Tuning a minibinder against a DUF1456 protein

The target is a DUF1456 domain-containing protein from Colwelliaceae.

Target sequence: MINNDILRRVSNIFDLNDEKIRSVFALNQCTINAEQLVNFFKEKDDPAYQELLDVELASFLNGFIREKRGKKDGPQQEAELALNNNLIFNKLKIALSLKADEVLAIIELAELSLTKYELSALFRNANNKHYRKCSDEVLNAFLKGLTIQAKQ

Starting binder: GSFLDGTGIFKVKDDDDEPIEVKAYVELKKDENGKYVLAFYSKEKLSDSVIDEIDMDLQDYLYYNRPEYYNQ

Backbone model:
Amino acid sequence: MINNDILRRVSNIFDLNDEKIRSVFALNQCTINAEQLVNFFKEKDDPAYQELLDVELASFLNGFIREKRGKKDGPQQEAELALNNNLIFNKLKIALSLKADEVLAIIELAELSLTKYELSALFRNANNKHYRKCSDEVLNAFLKGLTIQAKQ
Amino acid sequence: GSFLDGTGIFKVKDDDDEPIEVKAYVELKKDENGKYVLAFYSKEKLSDSVIDEIDMDLQDYLYYNRPEYYNQ
Repeated sequence: MINNDILRRVSNIFDLNDEKIRSVFALNQCTINAEQLVNFFKEKDDPAYQELLDVELASFLNGFIREKRGKKDGPQQEAELALNNNLIFNKLKIALSLKADEVLAIIELAELSLTKYELSALFRNANNKHYRKCSDEVLNAFLKGLTIQAKQ
Repeated sequence: GSFLDGTGIFKVKDDDDEPIEVKAYVELKKDENGKYVLAFYSKEKLSDSVIDEIDMDLQDYLYYNRPEYYNQ
């Protein structure tokens, strides 16, 4: 999945305007100016297209966790320098305070079925023997299910 | 509640999708790779599905509430 597309889809699902998107980045100490944000949403063949880095998307998602669940005192989550679909999925699950059955129900809205075992394997520590890489299909189904749920 | 050291109550679903509460003692410890994890101990015999759900809740708690232990 392309980081810019994930930012766009999450912003659309939750109706985040440009000012709100920038404030969410800032909650995890990532400063994005208005021009950068416009350029993140350009098409890839646009000369002004700006690639959203893994660390920048991680900062946005950490800020989104704080936005949805509230601020707390003390240390904040450090933005990862490298992301994968498992980390992106997990951050969204945490931000929305979703239980396993709720995640499965969201994915089912996009006509994809996972067992509880298949789902838990996506959230295990990467050095666990039962860890499974989250496919683009699964992450896309989760985002599509969130979109469907938001329109209900 | 605090899950760093002490008793917690976990609201999960059993294998029949029935809501249950599980009381367990939670302990912050290091795994064999030196990473912090929240382990739990229950007097009840729990299915693998229930154990996985509690483990996900503890991982989420550690990540959200105590990132200093989650990131090392």

Every structure and outcome here is a model's prediction, and none has been checked in the lab.

1. The first mutant swaps Lys35→His in the binder's third strand, and predicted binding is greatly improved. The lysine only grazes target Asn125, whereas histidine rests against target Asn127 and hydrogen-bonds to it. A compact polar ring may suit this loop better than a long, flexible chain, though contacts also change elsewhere: binder Asp52, for example, now meets target Lys116 and Tyr117. This mutant becomes the working design.

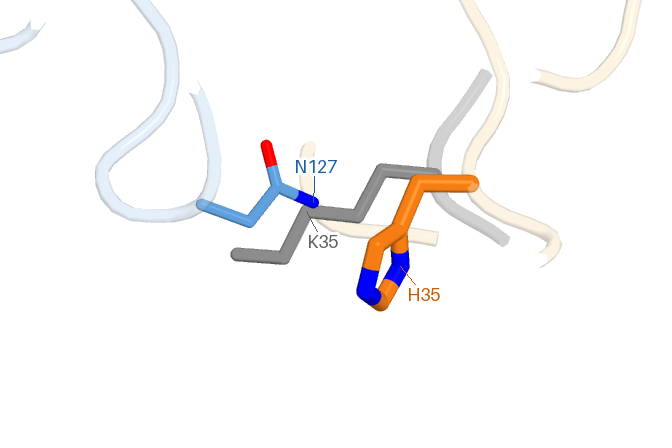
Lys35→His near target Asn127, with the old binder laid onto the new pose, the old side chain gray, the new one orange and the target blue. Each close-up shows one of several predicted models, with close polar atoms joined by dashes; only those that persist from model to model count as bonds in the text.

2. Asp48→Lys, in the binder's first helix, leaves predicted binding essentially unchanged. The aspartate has no lasting contact with the target, and lysine merely brushes target Tyr117, so the position is probably too peripheral for its charge alone to matter much. Asp48 stays.

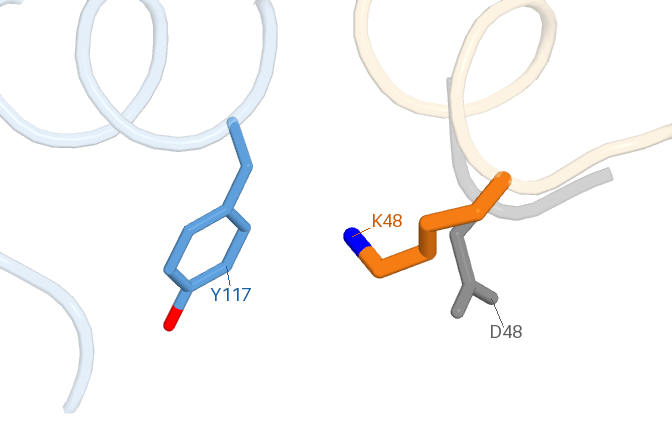
Asp48→Lys beside target Tyr117.

3. Pairing Asp48→Lys with Gln59→Asp in the same helix gives a much poorer predicted binder. Gln59 lightly touches target Phe123 and Asn125, but the mutant cannot be placed reliably, so it has no contacts to compare. Since Lys48 alone is tolerated, suspicion falls on Asp59 in this setting or on the combination. Neither swap is kept.

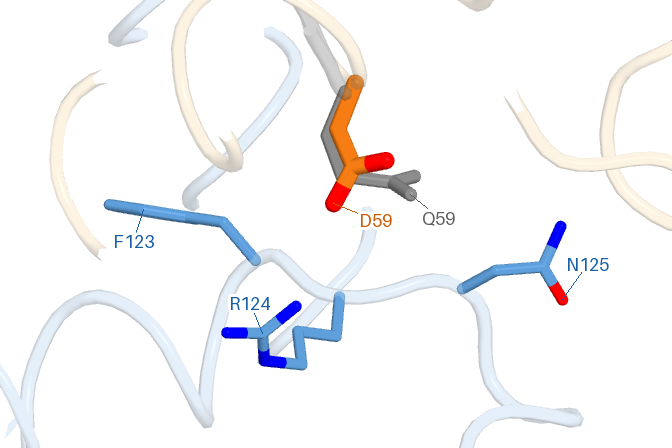
Gln59→Asp with target Phe123, Arg124 and Asn125.

4. With Glu68→Gln in the second helix, the binder comes out far behind in the prediction. Glutamate skims target Pro75, and glutamine sits more fully against it. That small difference does not explain the loss, and the working design keeps Glu68.

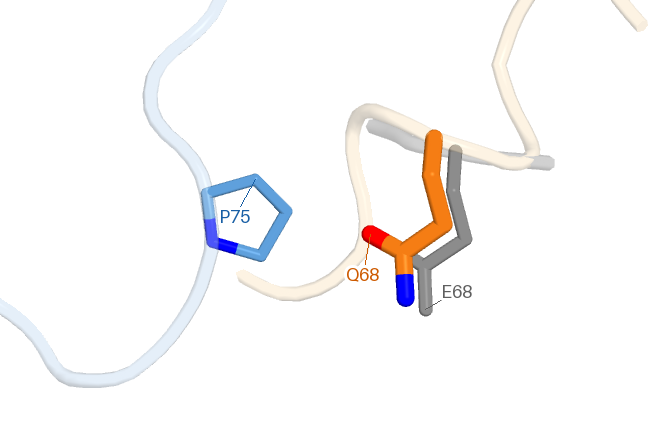
Glu68→Gln next to target Pro75.

5. Two first-helix swaps, Asp55→Gln and Asp60→Glu, make a better predicted binder. Position 55 gives up its salt bridge to target Arg124 but still leans on that residue. Glu60 keeps the aspartate's contacts with target Lys93 and Ile94 and, being one carbon longer, also forms a salt bridge with target Arg69. Binder Tyr63 gains a hydrogen bond to target Glu80. The added reach plausibly helps, but the two swaps cannot be judged separately. Both are carried forward.

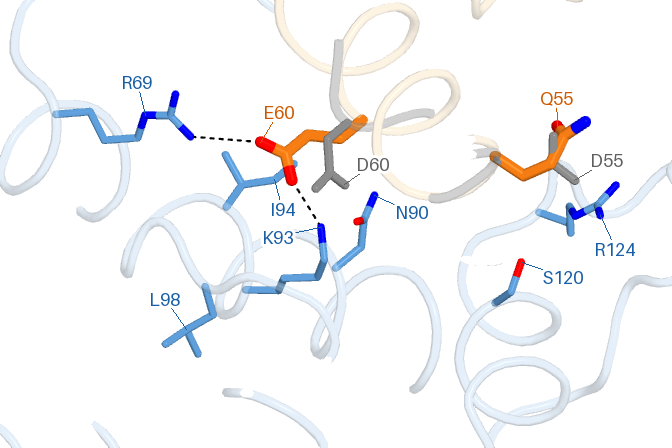
Asp55→Gln and Asp60→Glu among target residues including Arg69, Lys93, Ile94 and Arg124.

6. Gln59→Asp is now made alone, and predicted binding is improved. In the working design, Gln59 lies against target Arg124, and aspartate adds a salt bridge to that contact. The contrast with mutant 3 may reflect the neighbors: Asp55 no longer competes for the arginine from one helical turn away, although positions 48 and 60 differ too. Asp59 joins the working design.

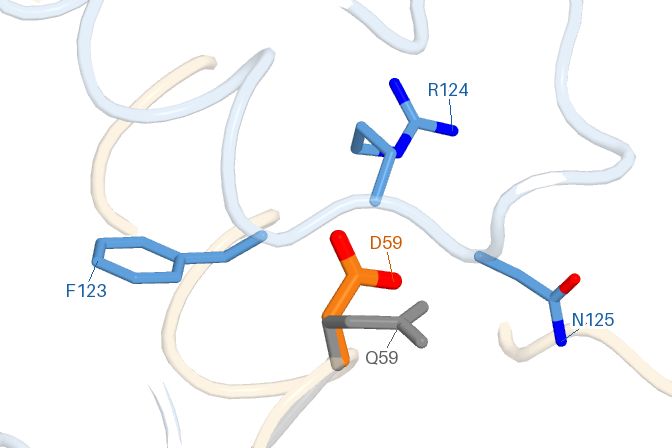
Gln59→Asp near target Phe123, Arg124 and Asn125.

7. Lys11→Gln in the first strand and Pro67→Thr in the second helix together reduce predicted binding sharply. Lys11 hydrogen-bonds through its backbone to target Lys99, and Pro67 rests on target Pro75. The mutant has no dependable binding arrangement. Losing proline's rigid ring could loosen the local structure, but either swap may be responsible, and both are dropped.

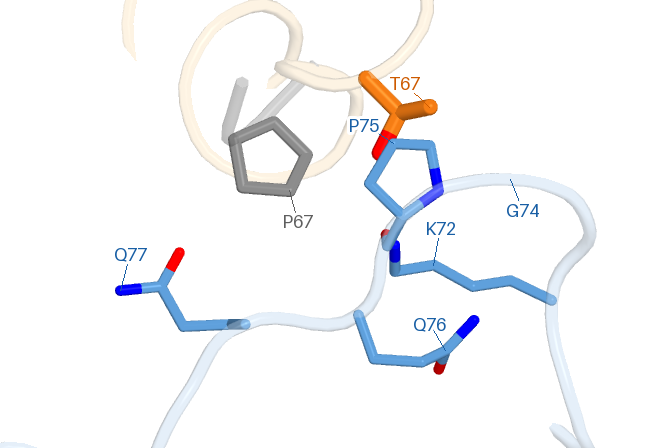
Pro67→Thr, laid onto the earlier design's pose, near target Pro75, Gln76 and Gln77.

8. A mutant with Lys13→Ala in the first strand and Tyr64→Phe in the first helix falls well behind in the prediction. Lys13 makes a salt bridge to target Asp101, while Tyr64 nestles among target Ile65, Arg69, Lys72 and Ile94. With a charge and a hydroxyl removed at once, the model finds no convincing placement, and this pair alone cannot show which loss matters. The working design stands.

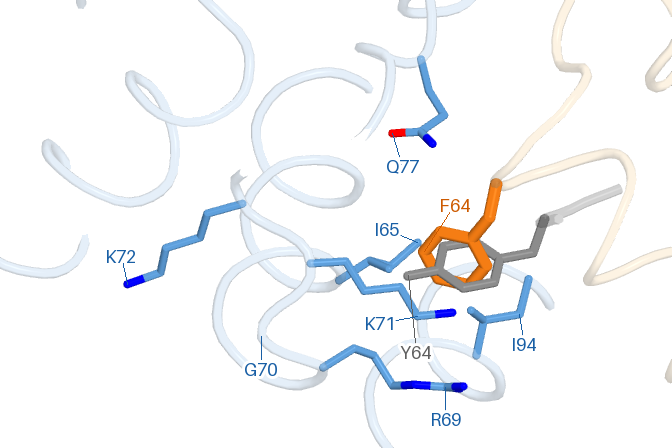
Tyr64→Phe amid target residues including Ile65, Arg69, Lys72 and Ile94.

9. Glu68→Gln returns on the current working design, and predicted binding is about the same. Contact with target Pro75 becomes lighter, while binder Asn71 picks up a hydrogen bond to target Asn125. Set beside mutant 4, this shows how much a swap's effect can depend on the surrounding sequence. Glu68 remains.

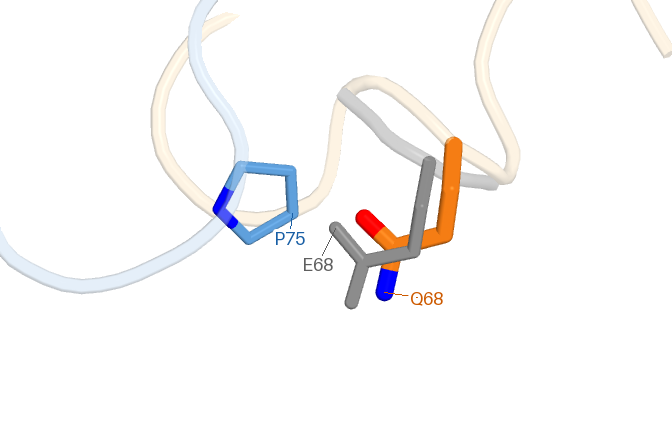
Glu68→Gln alongside target Pro75.

10. Lengthening a first-helix acid with Asp57→Glu leaves the binder roughly level in the prediction. Aspartate forms a salt bridge with target Lys99, whereas glutamate finds no consistent partner. That bridge apparently contributes little, as is common for ion pairs competing with water. The swap is not adopted.

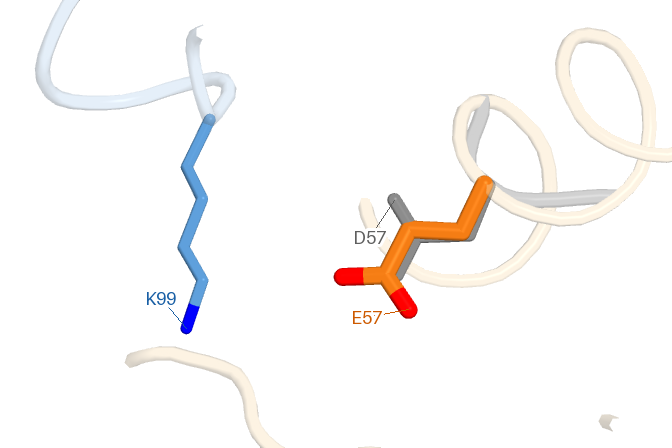
Asp57→Glu near target Lys99.

11. Tyr63→Phe, also in the first helix, gives a comparable predicted binder. The tyrosine's hydrogen bonds to target Glu80 and Lys91 disappear, but phenylalanine stays against target Gln77 and Ile94 and adds packing with Leu87, Asn90 and Lys91. Broader ring contact may offset the lost polar bonds. The working design retains Tyr63.

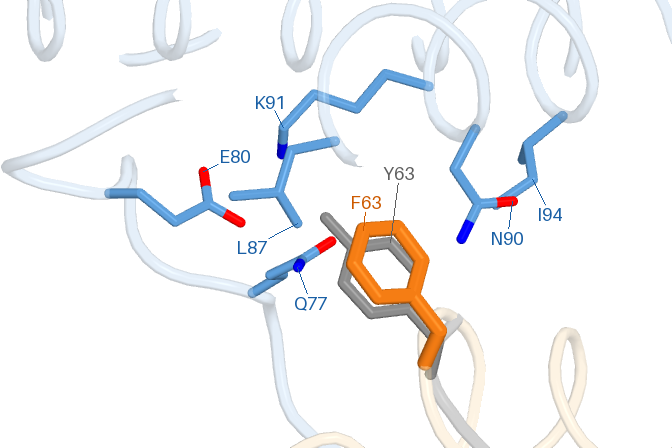
Tyr63→Phe with target Gln77, Glu80, Leu87, Asn90, Lys91 and Ile94.

12. When Tyr64→Phe is made by itself, predicted binding is greatly reduced. Tyrosine fits against target Ile65, Arg69, Lys72 and Ile94, while the mutant has no trustworthy pose. The hydroxyl seems important, perhaps because it suits the polar surroundings, but the contacts do not settle why: Tyr64's hydrogen bond to Lys72 uses its backbone. This swap could account for mutant 8 on its own, and it is discarded.

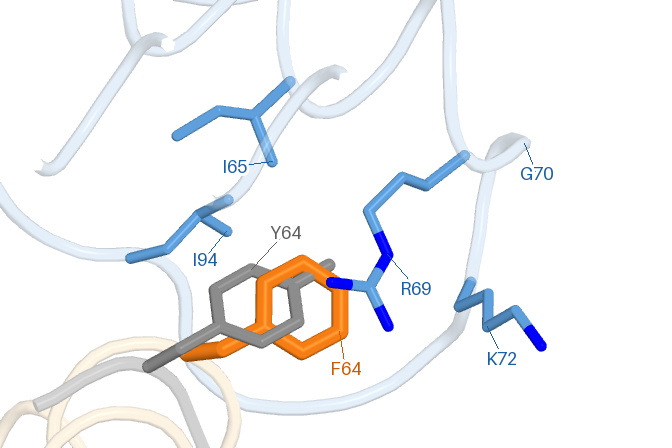
Tyr64→Phe with target Ile65, Arg69, Gly70, Lys72 and Ile94.

13. Combining Lys13→Ser with the first-helix swap Met56→Ile yields a far poorer predicted binder. Serine keeps the backbone hydrogen bond to target Lys116 but loses the salt bridge to target Asp101. Methionine reaches target Ala100, Leu119, Ser120 and Phe123, while isoleucine loses the first two and meets Arg124 instead. A shorter, branched chain may fill this largely nonpolar patch less well, though its effect is not isolated. Neither swap goes forward.

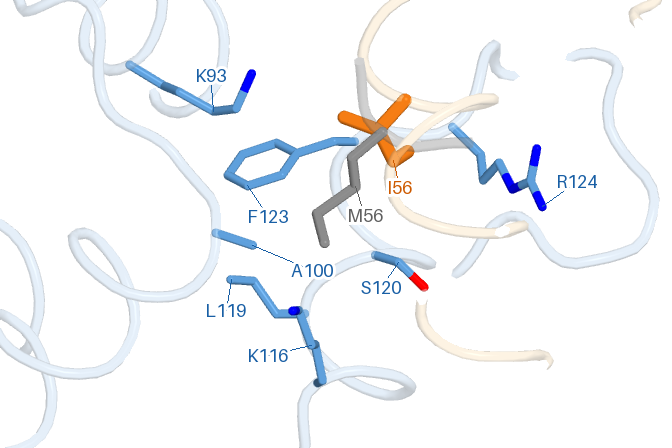
Met56→Ile among target residues including Ala100, Leu119, Ser120, Phe123 and Arg124.

14. Glu53→Asp and Asp57→Met, both in the first helix, put the mutant far behind in the prediction. Glu53 touches target Ala100 and forms a salt bridge with target Lys116, and Asp57 pairs with target Lys99. The new contacts are unknown because the mutant's placement is uncertain. The Lys99 bridge looks dispensable in mutant 10, so the shorter reach at 53 or the nonpolar bulk at 57 is a likelier cause. Both swaps are set aside.

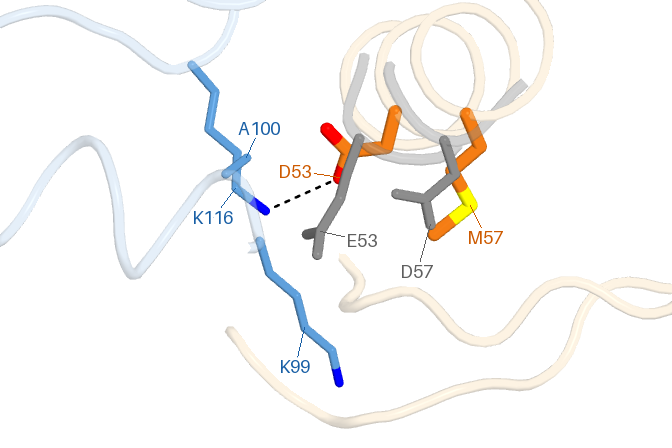
Glu53→Asp and Asp57→Met near target Lys99, Ala100 and Lys116.

15. With Lys13→Thr and the first-helix swap Asp52→Ala, predicted binding is improved. Threonine replaces the salt bridge to target Asp101 with a hydrogen bond and close packing, keeping the backbone bond to target Lys116. Alanine still touches Lys116 but lets go of target Tyr117 and Ser120. Elsewhere, binder Asn71 gains a hydrogen bond to target Gln77, while binder His35 loses its bond to target Asn127. Position 13 apparently need not be charged, although either swap could supply the gain. Both enter the working design.

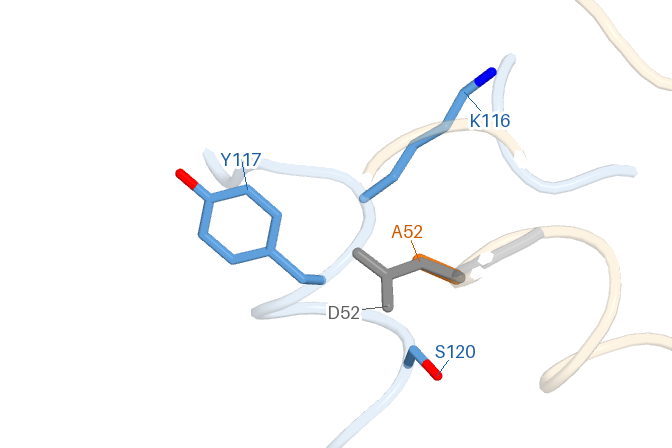
Asp52→Ala beside target Lys116, Tyr117 and Ser120.

16. His35→Gln together with Gln55→Tyr makes a much poorer predicted binder. Each keeps its partner and adds a hydrogen bond, Gln35 to target Asn127 and Tyr55 to target Asn128. However, the binder moves on the target, and its Lys11 and Thr13 lose their hold on target Lys99 and Asp101. The local gains seem to cost more elsewhere, perhaps to accommodate the bulky tyrosine, though neither swap is tested alone. Both are rejected.

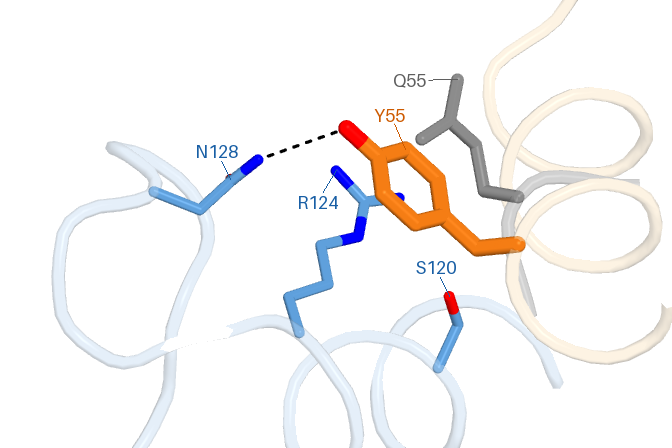
Gln55→Tyr with target Ser120, Arg124 and Asn128.

The best design overall is mutant 15, which comes out far ahead of the starting binder in the prediction. It carries Lys13→Thr, Lys35→His, Asp52→Ala, Asp55→Gln, Gln59→Asp and Asp60→Glu.

Final binder: GSFLDGTGIFKVTDDDDEPIEVKAYVELKKDENGHYVLAFYSKEKLSDSVIAEIQMDLDEYLYYNRPEYYNQ

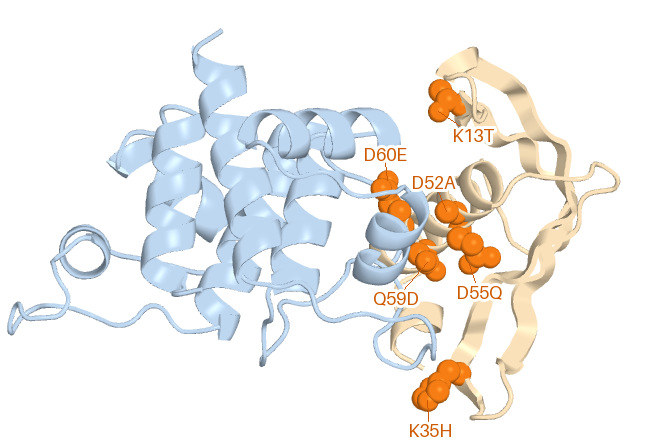
The final complex, with the target pale blue, the binder pale orange and side chains that differ from the start as orange spheres.

Against this target, the predictions favor a binder helix that combines nonpolar packing with well-placed acids. Binder Met56 covers the target patch around Leu119 and Phe123, and aromatic rings at 63 and 64 meet target Ile94. Position 63 accepts tyrosine or phenylalanine, while 64 strongly prefers tyrosine. Among the binder's acids, Glu53 pairs with target Lys116, Glu60 with target Arg69 and Lys93, and Asp59 with target Arg124, the last being favored with Gln55 and Glu60 in place. Around this core, the predictions favor binder His35 against target Asn127, the Thr13 and Ala52 combination, and backbone hydrogen bonds from the first strand to target Lys99 and Lys116.

The clearest thing to avoid is removing the hydroxyl of binder Tyr64. Shortening Glu53, putting a large ring at 55, branching position 56 and replacing Pro67 also call for caution, although each is seen only alongside another swap. Glu68 is safer left alone, since the effect of replacing it varies with the background. Extra hydrogen bonds bring no predicted benefit when the first strand loses its grip in exchange.